How does a small helical protein grip a surface where greasy and charged side chains lie close together? That is the problem posed by this site on the ribonuclease VapC from Phyllobacteriaceae. Every structure and outcome here is computed, and none rests on a binding measurement.

Target: MVIDASVAVPWLIETPFSASARRVRPALLLAPSLLLVETTNVLLRYVKIAGALPEPIASRLATLERVIGTFVDDRELLRSATDIAMDNNHKIYDCLYLALSLERGEPLATADRRLAALAEKLGVSVELVVAE

Starting binder: MSYRERIRRYLEDLDEYFERAKESVREAPPSEREDLLEEIEASVPLLIAHGMARYGLPYEEAKRRAEEAFRRFLREVA

Folding the sequences together gives this model.
Amino acid sequence: MVIDASVAVPWLIETPFSASARRVRPALLLAPSLLLVETTNVLLRYVKIAGALPEPIASRLATLERVIGTFVDDRELLRSATDIAMDNNHKIYDCLYLALSLERGEPLATADRRLAALAEKLGVSVELVVAE
Amino acid sequence: MSYRERIRRYLEDLDEYFERAKESVREAPPSEREDLLEEIEASVPLLIAHGMARYGLPYEEAKRRAEEAFRRFLREVA
């Protein structure tokens, strides 16, 4: 199972998506190394909105690193991701997750409906995380 | 703090956020506009989470208010 920041963030802070995200429980979790950067960016935006977090961002990212069994170097994915981005006029960041799913034959879990739609178009099985 | 006061403060936070968002969109180069709008839309769940955590608002109330503010923002930057 490949996951993106829209699944990882609800694991790390309580959001409307957290109950659905917690039900994502595969034996193997995969992500591009970009996941750590994107998750950090979302947590930083949340701090600007909320003022602070009860636990530091660094502690939350350390938890995420322990949960994700395998990170794949973005450089290994970039050629395939570039082809996907050009062919579908879609941003490169999302295409790294799709490239990993296609390379490994793994489904994608995401709360991003645009990414989910592209994944389905490419024949990637999708577990959609929803607000509850 | 009363429920009405908690809603009022949440609306102030939403107004502050979307006023800054409008400024960012108006200052952005046209080539960056779509990506910026997507980023702002992606912040709506974070604004909902904020209303629930900071002000103890029910999910449906925080969601309704945040989505209304987002729709108004979209009309104003159209």
């Amino acid at each position: 199972m490949v996951i993106d920041a829209s699944v990882a963030v609800p694991w790390l802070i309580e959001t409307p998506f957290s109950a659905s995200a917690r039900r994502v429980r595969p034996a193997l979790l995969l992500a591009p190394s970009l996941l750590l950067v994107e998750t950090t960016n979302v947590l930083l935006r949340y701090v600007k909105i909320a003022g602070a977090l009860p636990e530091p961002i660094a502690s939350r990212l350390a938890t995420l690193e322990r949960v994700i069994g395998t990170f794949v170097d973005d450089r290994e994915l970039l050629r395939s991701a570039t082809d996907i981005a050009m062919d579908n006029n879609h941003k490169i960041y999302d295409c790294l997750y799709l490239a990993l799913s296609l390379e490994r034959g793994e489904p994608l879990a995401t709360a991003d409906r645009r990414l989910a739609a592209l994944a389905e178009k490419l024949g990637v099985s999708v577990e959609l995380v929803v607000a509850e | 703090m009363s429920y009405r006061e908690r809603i009022r403060r949440y609306l102030e936070d939403l107004d502050e956020y979307f006023e800054r968002a409008k400024e960012s969109v108006r200052e952005a180069p046209p080539s960056e506009r779509e990506d910026l709008l997507e980023e702002i839309e992606a912040s709506v769940p974070l604004l909902i989470a904020h209303g629930m955590a900071r002000y103890g608002l029910p999910y449906e109330e925080a969601k309704r208010r945040a989505e209304e503010a987002f729709r108004r923002f979209l009309r104003e930057v159209a």

All mutations are in the binder. Each round is made from, and compared with, the best design so far.

Q: Round 1 makes A42V, L46V and A49L in helix 2. Ala42 grazes target Arg45, Leu46 nestles among target Val42, Arg45, Tyr46 and Ile49, and Ala49 rests on target Thr15. What happens?

A: The variant ranks far lower and is dropped. It cannot be placed reliably on the target. Shortening Leu46 may leave a hydrophobic gap, but no mutation can be singled out.

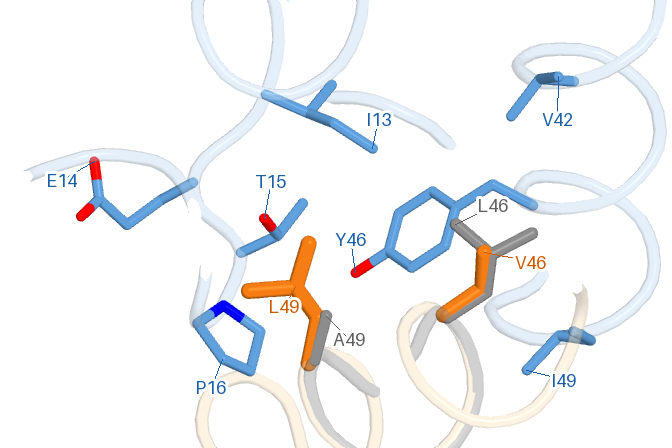
L46V and A49L laid onto the earlier pose, with old side chains gray, new ones orange and target residues, including Thr15, Val42, Tyr46 and Ile49, blue. Only one of the repeated predictions is pictured each time, with dashes for its possible hydrogen bonds; a bond that most other predictions lack is treated as absent in the text.

Q: Round 2 tries E39F in helix 2, where Glu39 lies against target Arg45 and makes a backbone hydrogen bond to it. How does phenylalanine fare?

A: It is predicted to bind far worse, with no dependable docking arrangement. Losing a negative charge beside arginine is a plausible cause.

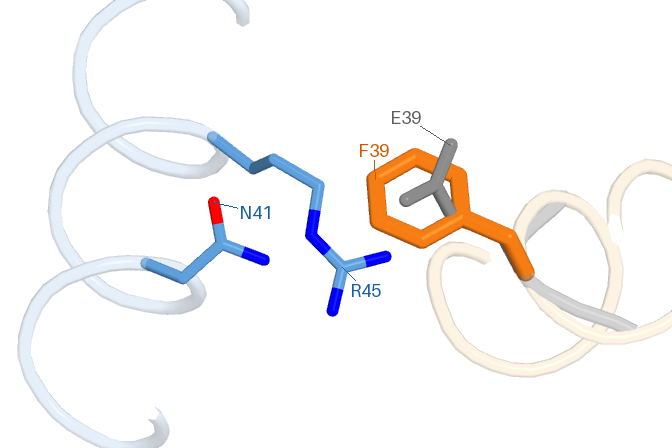
E39F laid onto the earlier pose, near target Asn41 and Arg45.

Q: Round 3 makes S43D in helix 2, where Ser43 hydrogen-bonds to target Arg45. What follows?

A: The design ranks higher, and S43D is carried forward. Asp43 forms a salt bridge with target Arg45 and contacts target Ile49. A carboxylate probably complements arginine better than a neutral hydroxyl does.

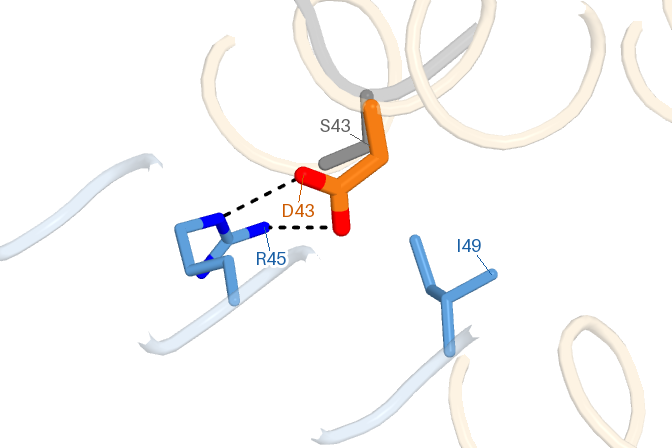
S43D beside target Arg45 and Ile49.

Q: Round 4 combines Y17W in helix 1 with D43Y and H50F in helix 2. All three old residues touch target Ile49; Asp43 also pairs with target Arg45, and His50 meets target Ala50. What is the effect?

A: This is a far poorer predicted binder. Tyr43 lies against target Arg45, Lys48 and Ile49 without a salt bridge, Trp17 only brushes target Ile49, and Phe50 keeps the histidine's partners. Binder Pro45 also loses target Phe17. Lost charge and added bulk may both contribute.

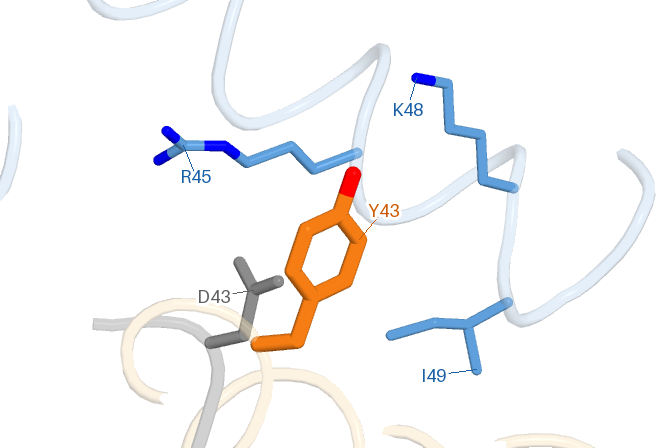
D43Y with target Arg45, Lys48 and Ile49.

Q: Round 5 makes E39F, L47M and A49G in helix 2. Glu39 now forms a salt bridge with target Arg45, Leu47 touches target Ile49, and Ala49 touches target Thr15. Where does it rank?

A: Far lower. Phe39 finds no lasting partner, Met47 stays on target Ile49, and Gly49 merely skims the target loop from Glu14 to Pro16. E39F was damaging alone and could account for much of this.

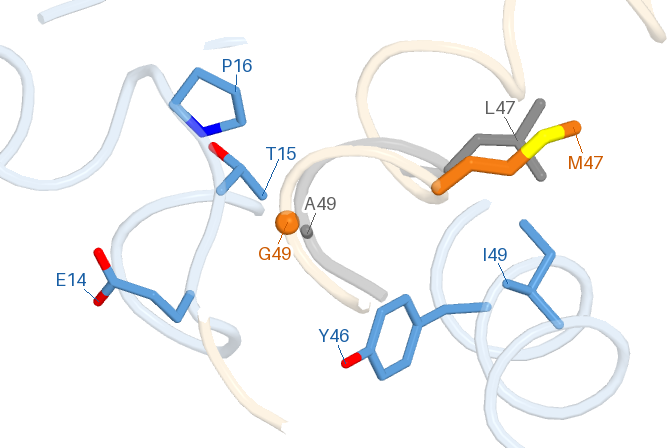
A49G and L47M near target Thr15, Pro16, Tyr46 and Ile49.

Q: Round 6 pairs E39D with R54S in helix 2. Glu39 bridges to target Arg45, while Arg54 has no regular target partner. What results?

A: The variant ranks about the same and is not kept. Asp39 makes no persistent contact, and Ser54 grazes target Ala50. This suggests that negative charge at binder position 39 matters more than a particular salt bridge.

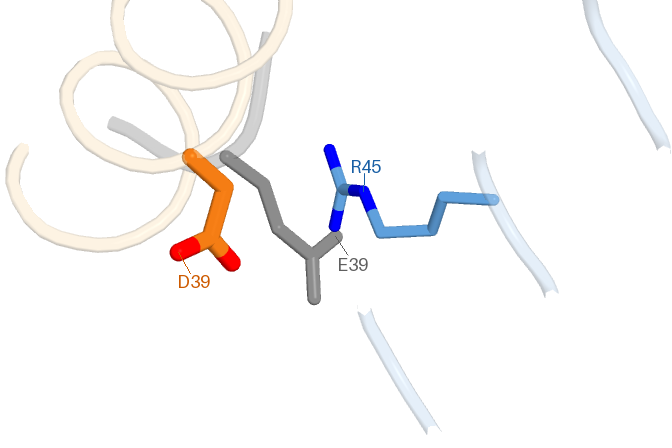
E39D near target Arg45.

Q: Round 7 makes E38L, P45D and L46I in helix 2. Glu38 forms salt bridges with target Lys91 and Arg114, Pro45 sits on target Phe17, and Leu46 contacts target Val42, Tyr46 and Ile49. How does it do?

A: It is predicted to bind far worse, and its placement is too uncertain to read contacts. Removing ion pairs, putting a charge against an aromatic ring and reshaping the leucine could each be costly.

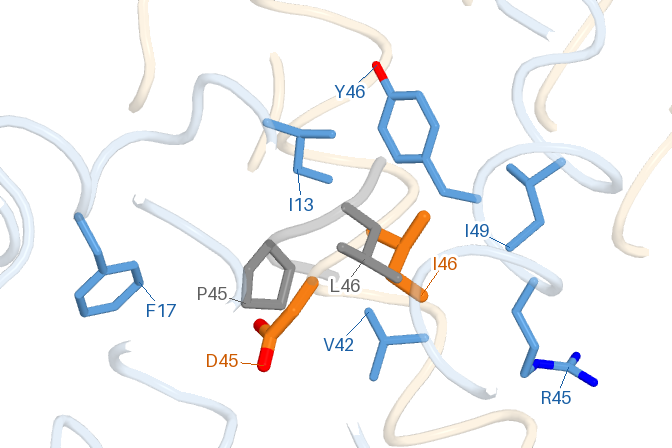
L46I and P45D laid onto the earlier pose, near target Phe17, Val42, Tyr46 and Ile49.

Q: Round 8 tries I40K and I48V in helix 2. Ile40 brushes target Arg45, and Ile48 rests on target Pro16. What happens?

A: The result is a better predicted binder, and both mutations are kept. Val48 still meets target Pro16, while Lys40 has no stable target contact. Binder Asp43 shifts its packing from target Ile49 to Arg45, and binder Glu39 loses its salt bridge. These contacts do not clearly explain the gain.

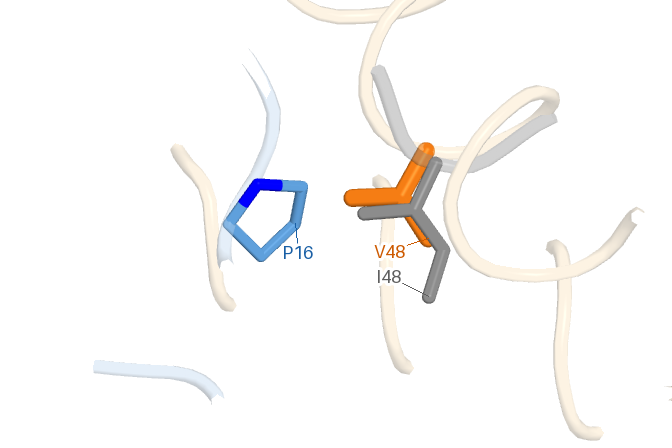
I48V beside target Pro16.

Q: Round 9 makes E39S, replacing a glutamate that still leans on target Arg45. How does serine compare?

A: It ranks far lower. Ser39 scarcely reaches that arginine. Since a small polar residue suffers as phenylalanine did, the missing charge is a likelier cause than crowding.

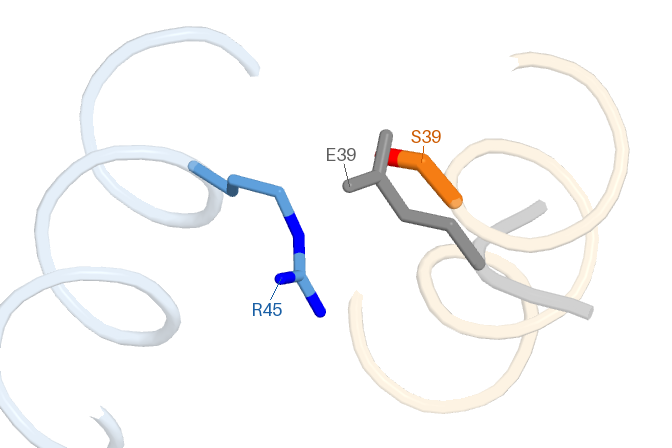
E39S near target Arg45.

Q: Round 10 combines Y17H and E39D, where Tyr17 contacts target Ile49 and Glu39 contacts target Arg45. What is the outcome?

A: The variant is predicted to bind worse. His17 stays on target Ile49, and Asp39 gains a salt bridge and a backbone hydrogen bond to target Arg45, but binder Asp35 loses its bridge to target Lys91. Since E39D seemed tolerated earlier, the smaller ring of His17 may be responsible, though it is not tested alone.

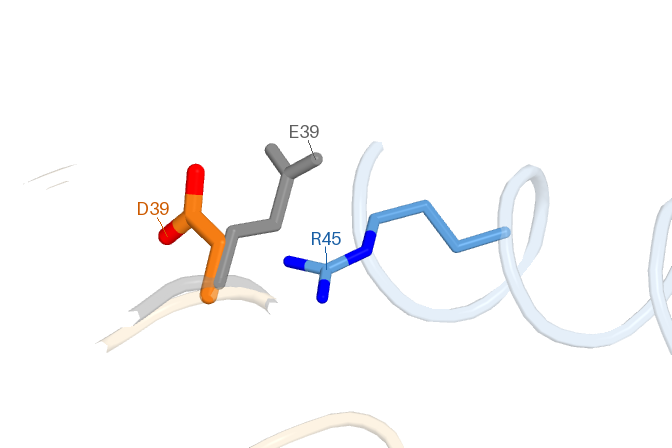
E39D with target Arg45.

Q: Round 11 makes E39R, again where Glu39 lies against target Arg45. Where does it land?

A: It ranks far lower. Arg39 holds no target contact, and binder Asp35 parts from target Lys91. Repulsion between the arginines probably compounds the loss of the acid.

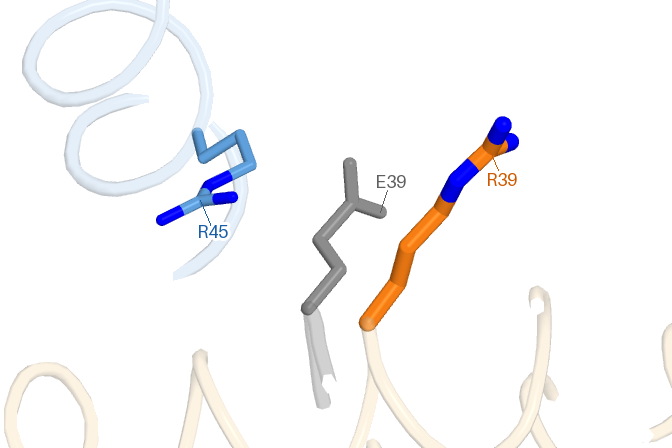
E39R near target Arg45.

Q: Round 12 tries D43E, where Asp43 both touches target Arg45 and pairs with its charge. What does the extra methylene do?

A: It yields a far poorer predicted binder. Glu43 keeps both interactions, so the contacts offer no explanation. Perhaps the longer, more flexible chain is harder to hold in place.

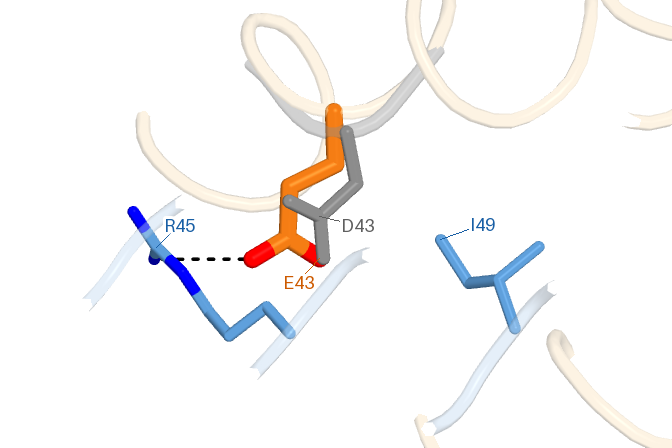
D43E beside target Arg45 and Ile49.

Q: Round 13 makes V48A, where Val48 rests on target Pro16. How does it fare?

A: It ranks lower. Ala48 loses that contact, and binder Asp35 and Glu38 lose their salt bridges, although some new packing appears elsewhere. Alanine is probably too short to reach the proline, as valine and isoleucine both do.

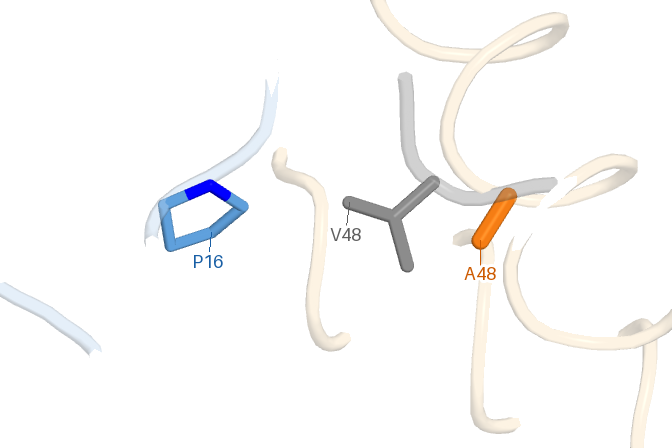
V48A near target Pro16.

Q: Round 14 pairs E39L with A42V. Glu39 lies against target Arg45, which Ala42 only grazes. What follows?

A: The design is predicted to bind far worse. Both new residues just skim that arginine, and binder Asp35 loses target Lys91. This fits a need for an acid at binder position 39, though A42V may share the blame.

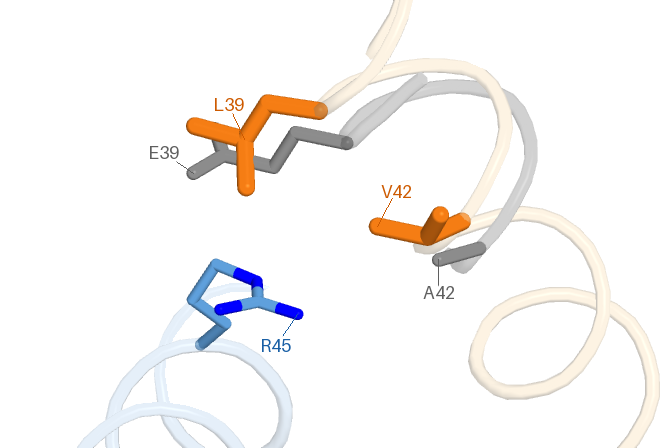
E39L and A42V near target Arg45.

Q: Round 15 makes Y17L, D35E and Y59S in helices 1, 2 and 3. Tyr17 touches target Ile49, Asp35 bridges to target Lys91, and Tyr59 lies on target Pro16 and Glu132. What results?

A: It is a poorer predicted binder. Leu17 keeps its partner, but Glu35 loses the bridge and Ser59 hardly reaches the target. Either loss could matter, as could binder Lys40 moving near the like charge of target Arg45.

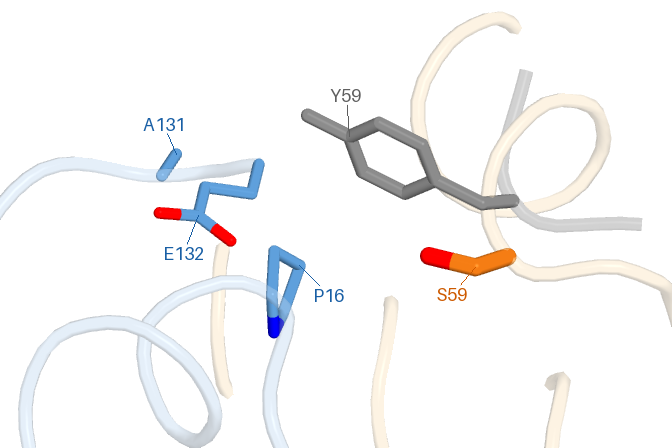
Y59S with target Pro16, Ala131 and Glu132.

Q: Round 16 makes R20Y in helix 1, along with A42D and Y59L. Arg20 has no lasting target contact, Ala42 brushes target Arg45, and Tyr59 lies on target Pro16 and Glu132. How does it do?

A: It ranks higher, and all three mutations are kept. Tyr20 has no regular partner, Asp42 only grazes target Arg45, and Leu59 holds target Pro16. Binder Asp43, Ala49 and Met52 gain packing against target Ile49, Tyr46 and Thr15, respectively. Closer seating or extra negative charge near the arginine may help, but the credit cannot be divided.

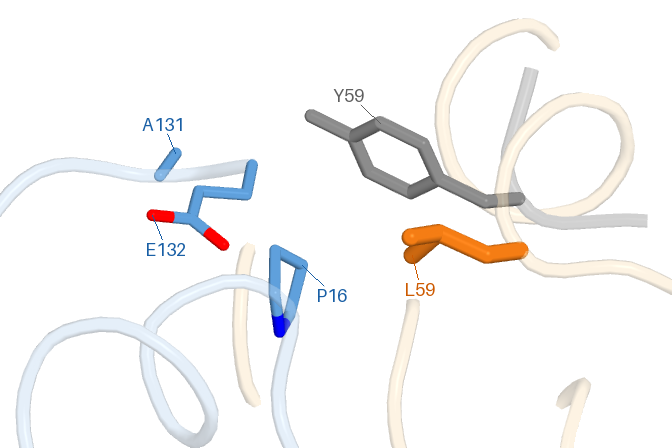
Y59L with target Pro16, Ala131 and Glu132.

Q: Round 17 tries D43N and L59I. Asp43 bridges to target Arg45 and packs against it and target Ile49, while Leu59 touches target Pro16. What happens?

A: The variant ranks lower. Asn43 makes only a hydrogen bond to target Arg45, while Ile59 stays on target Pro16. The lost charge is the likely cause, echoing the comparison with serine in round 3.

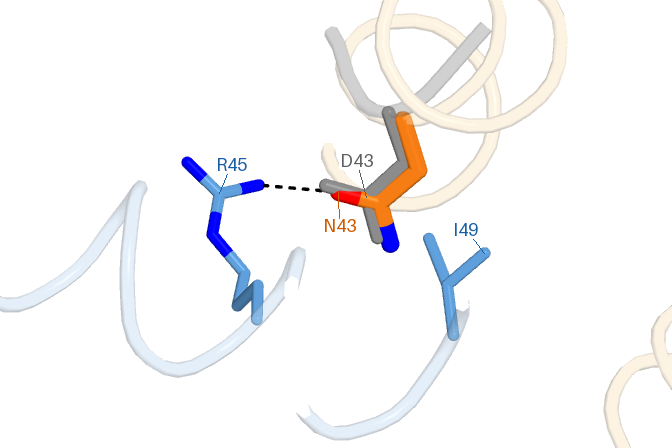
D43N beside target Arg45 and Ile49.

The best design overall comes from round 16. It carries R20Y, I40K, A42D, S43D, I48V and Y59L, ranks far higher than the start, and has a confidently predicted interface.

Final binder: MSYRERIRRYLEDLDEYFEYAKESVREAPPSEREDLLEEKEDDVPLLVAHGMARYGLPLEEAKRRAEEAFRRFLREVA

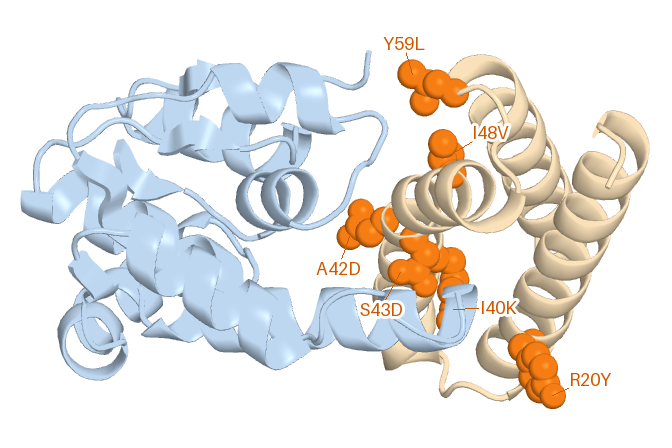
The final complex, with the target pale blue, the binder pale orange and side chains that differ from the start as orange spheres.

For this target, the predictions favor a helix with an acidic stretch followed by a mostly hydrophobic one. Facing target Arg45, they favor aspartate specifically at binder position 43 and an acid at 39. Binder Asp35 and Glu38 pair with target Lys91, and Glu38 also reaches target Arg114.

Further along, binder Pro45 covers target Phe17, and binder Leu46 fits among target Val42, Tyr46 and Ile49, with binder Tyr17, Leu47 and His50 also gathered around that isoleucine. These residues change only in combinations, so their individual worth is less certain. Target Pro16 appears to suit medium-sized hydrophobic partners, such as binder Val48 and Leu59.

In the binder, the predictions argue against a neutral or positive residue at 39, a longer or uncharged one at 43, and side chains at 48 or, less certainly, 59 that are too small to reach the target's proline.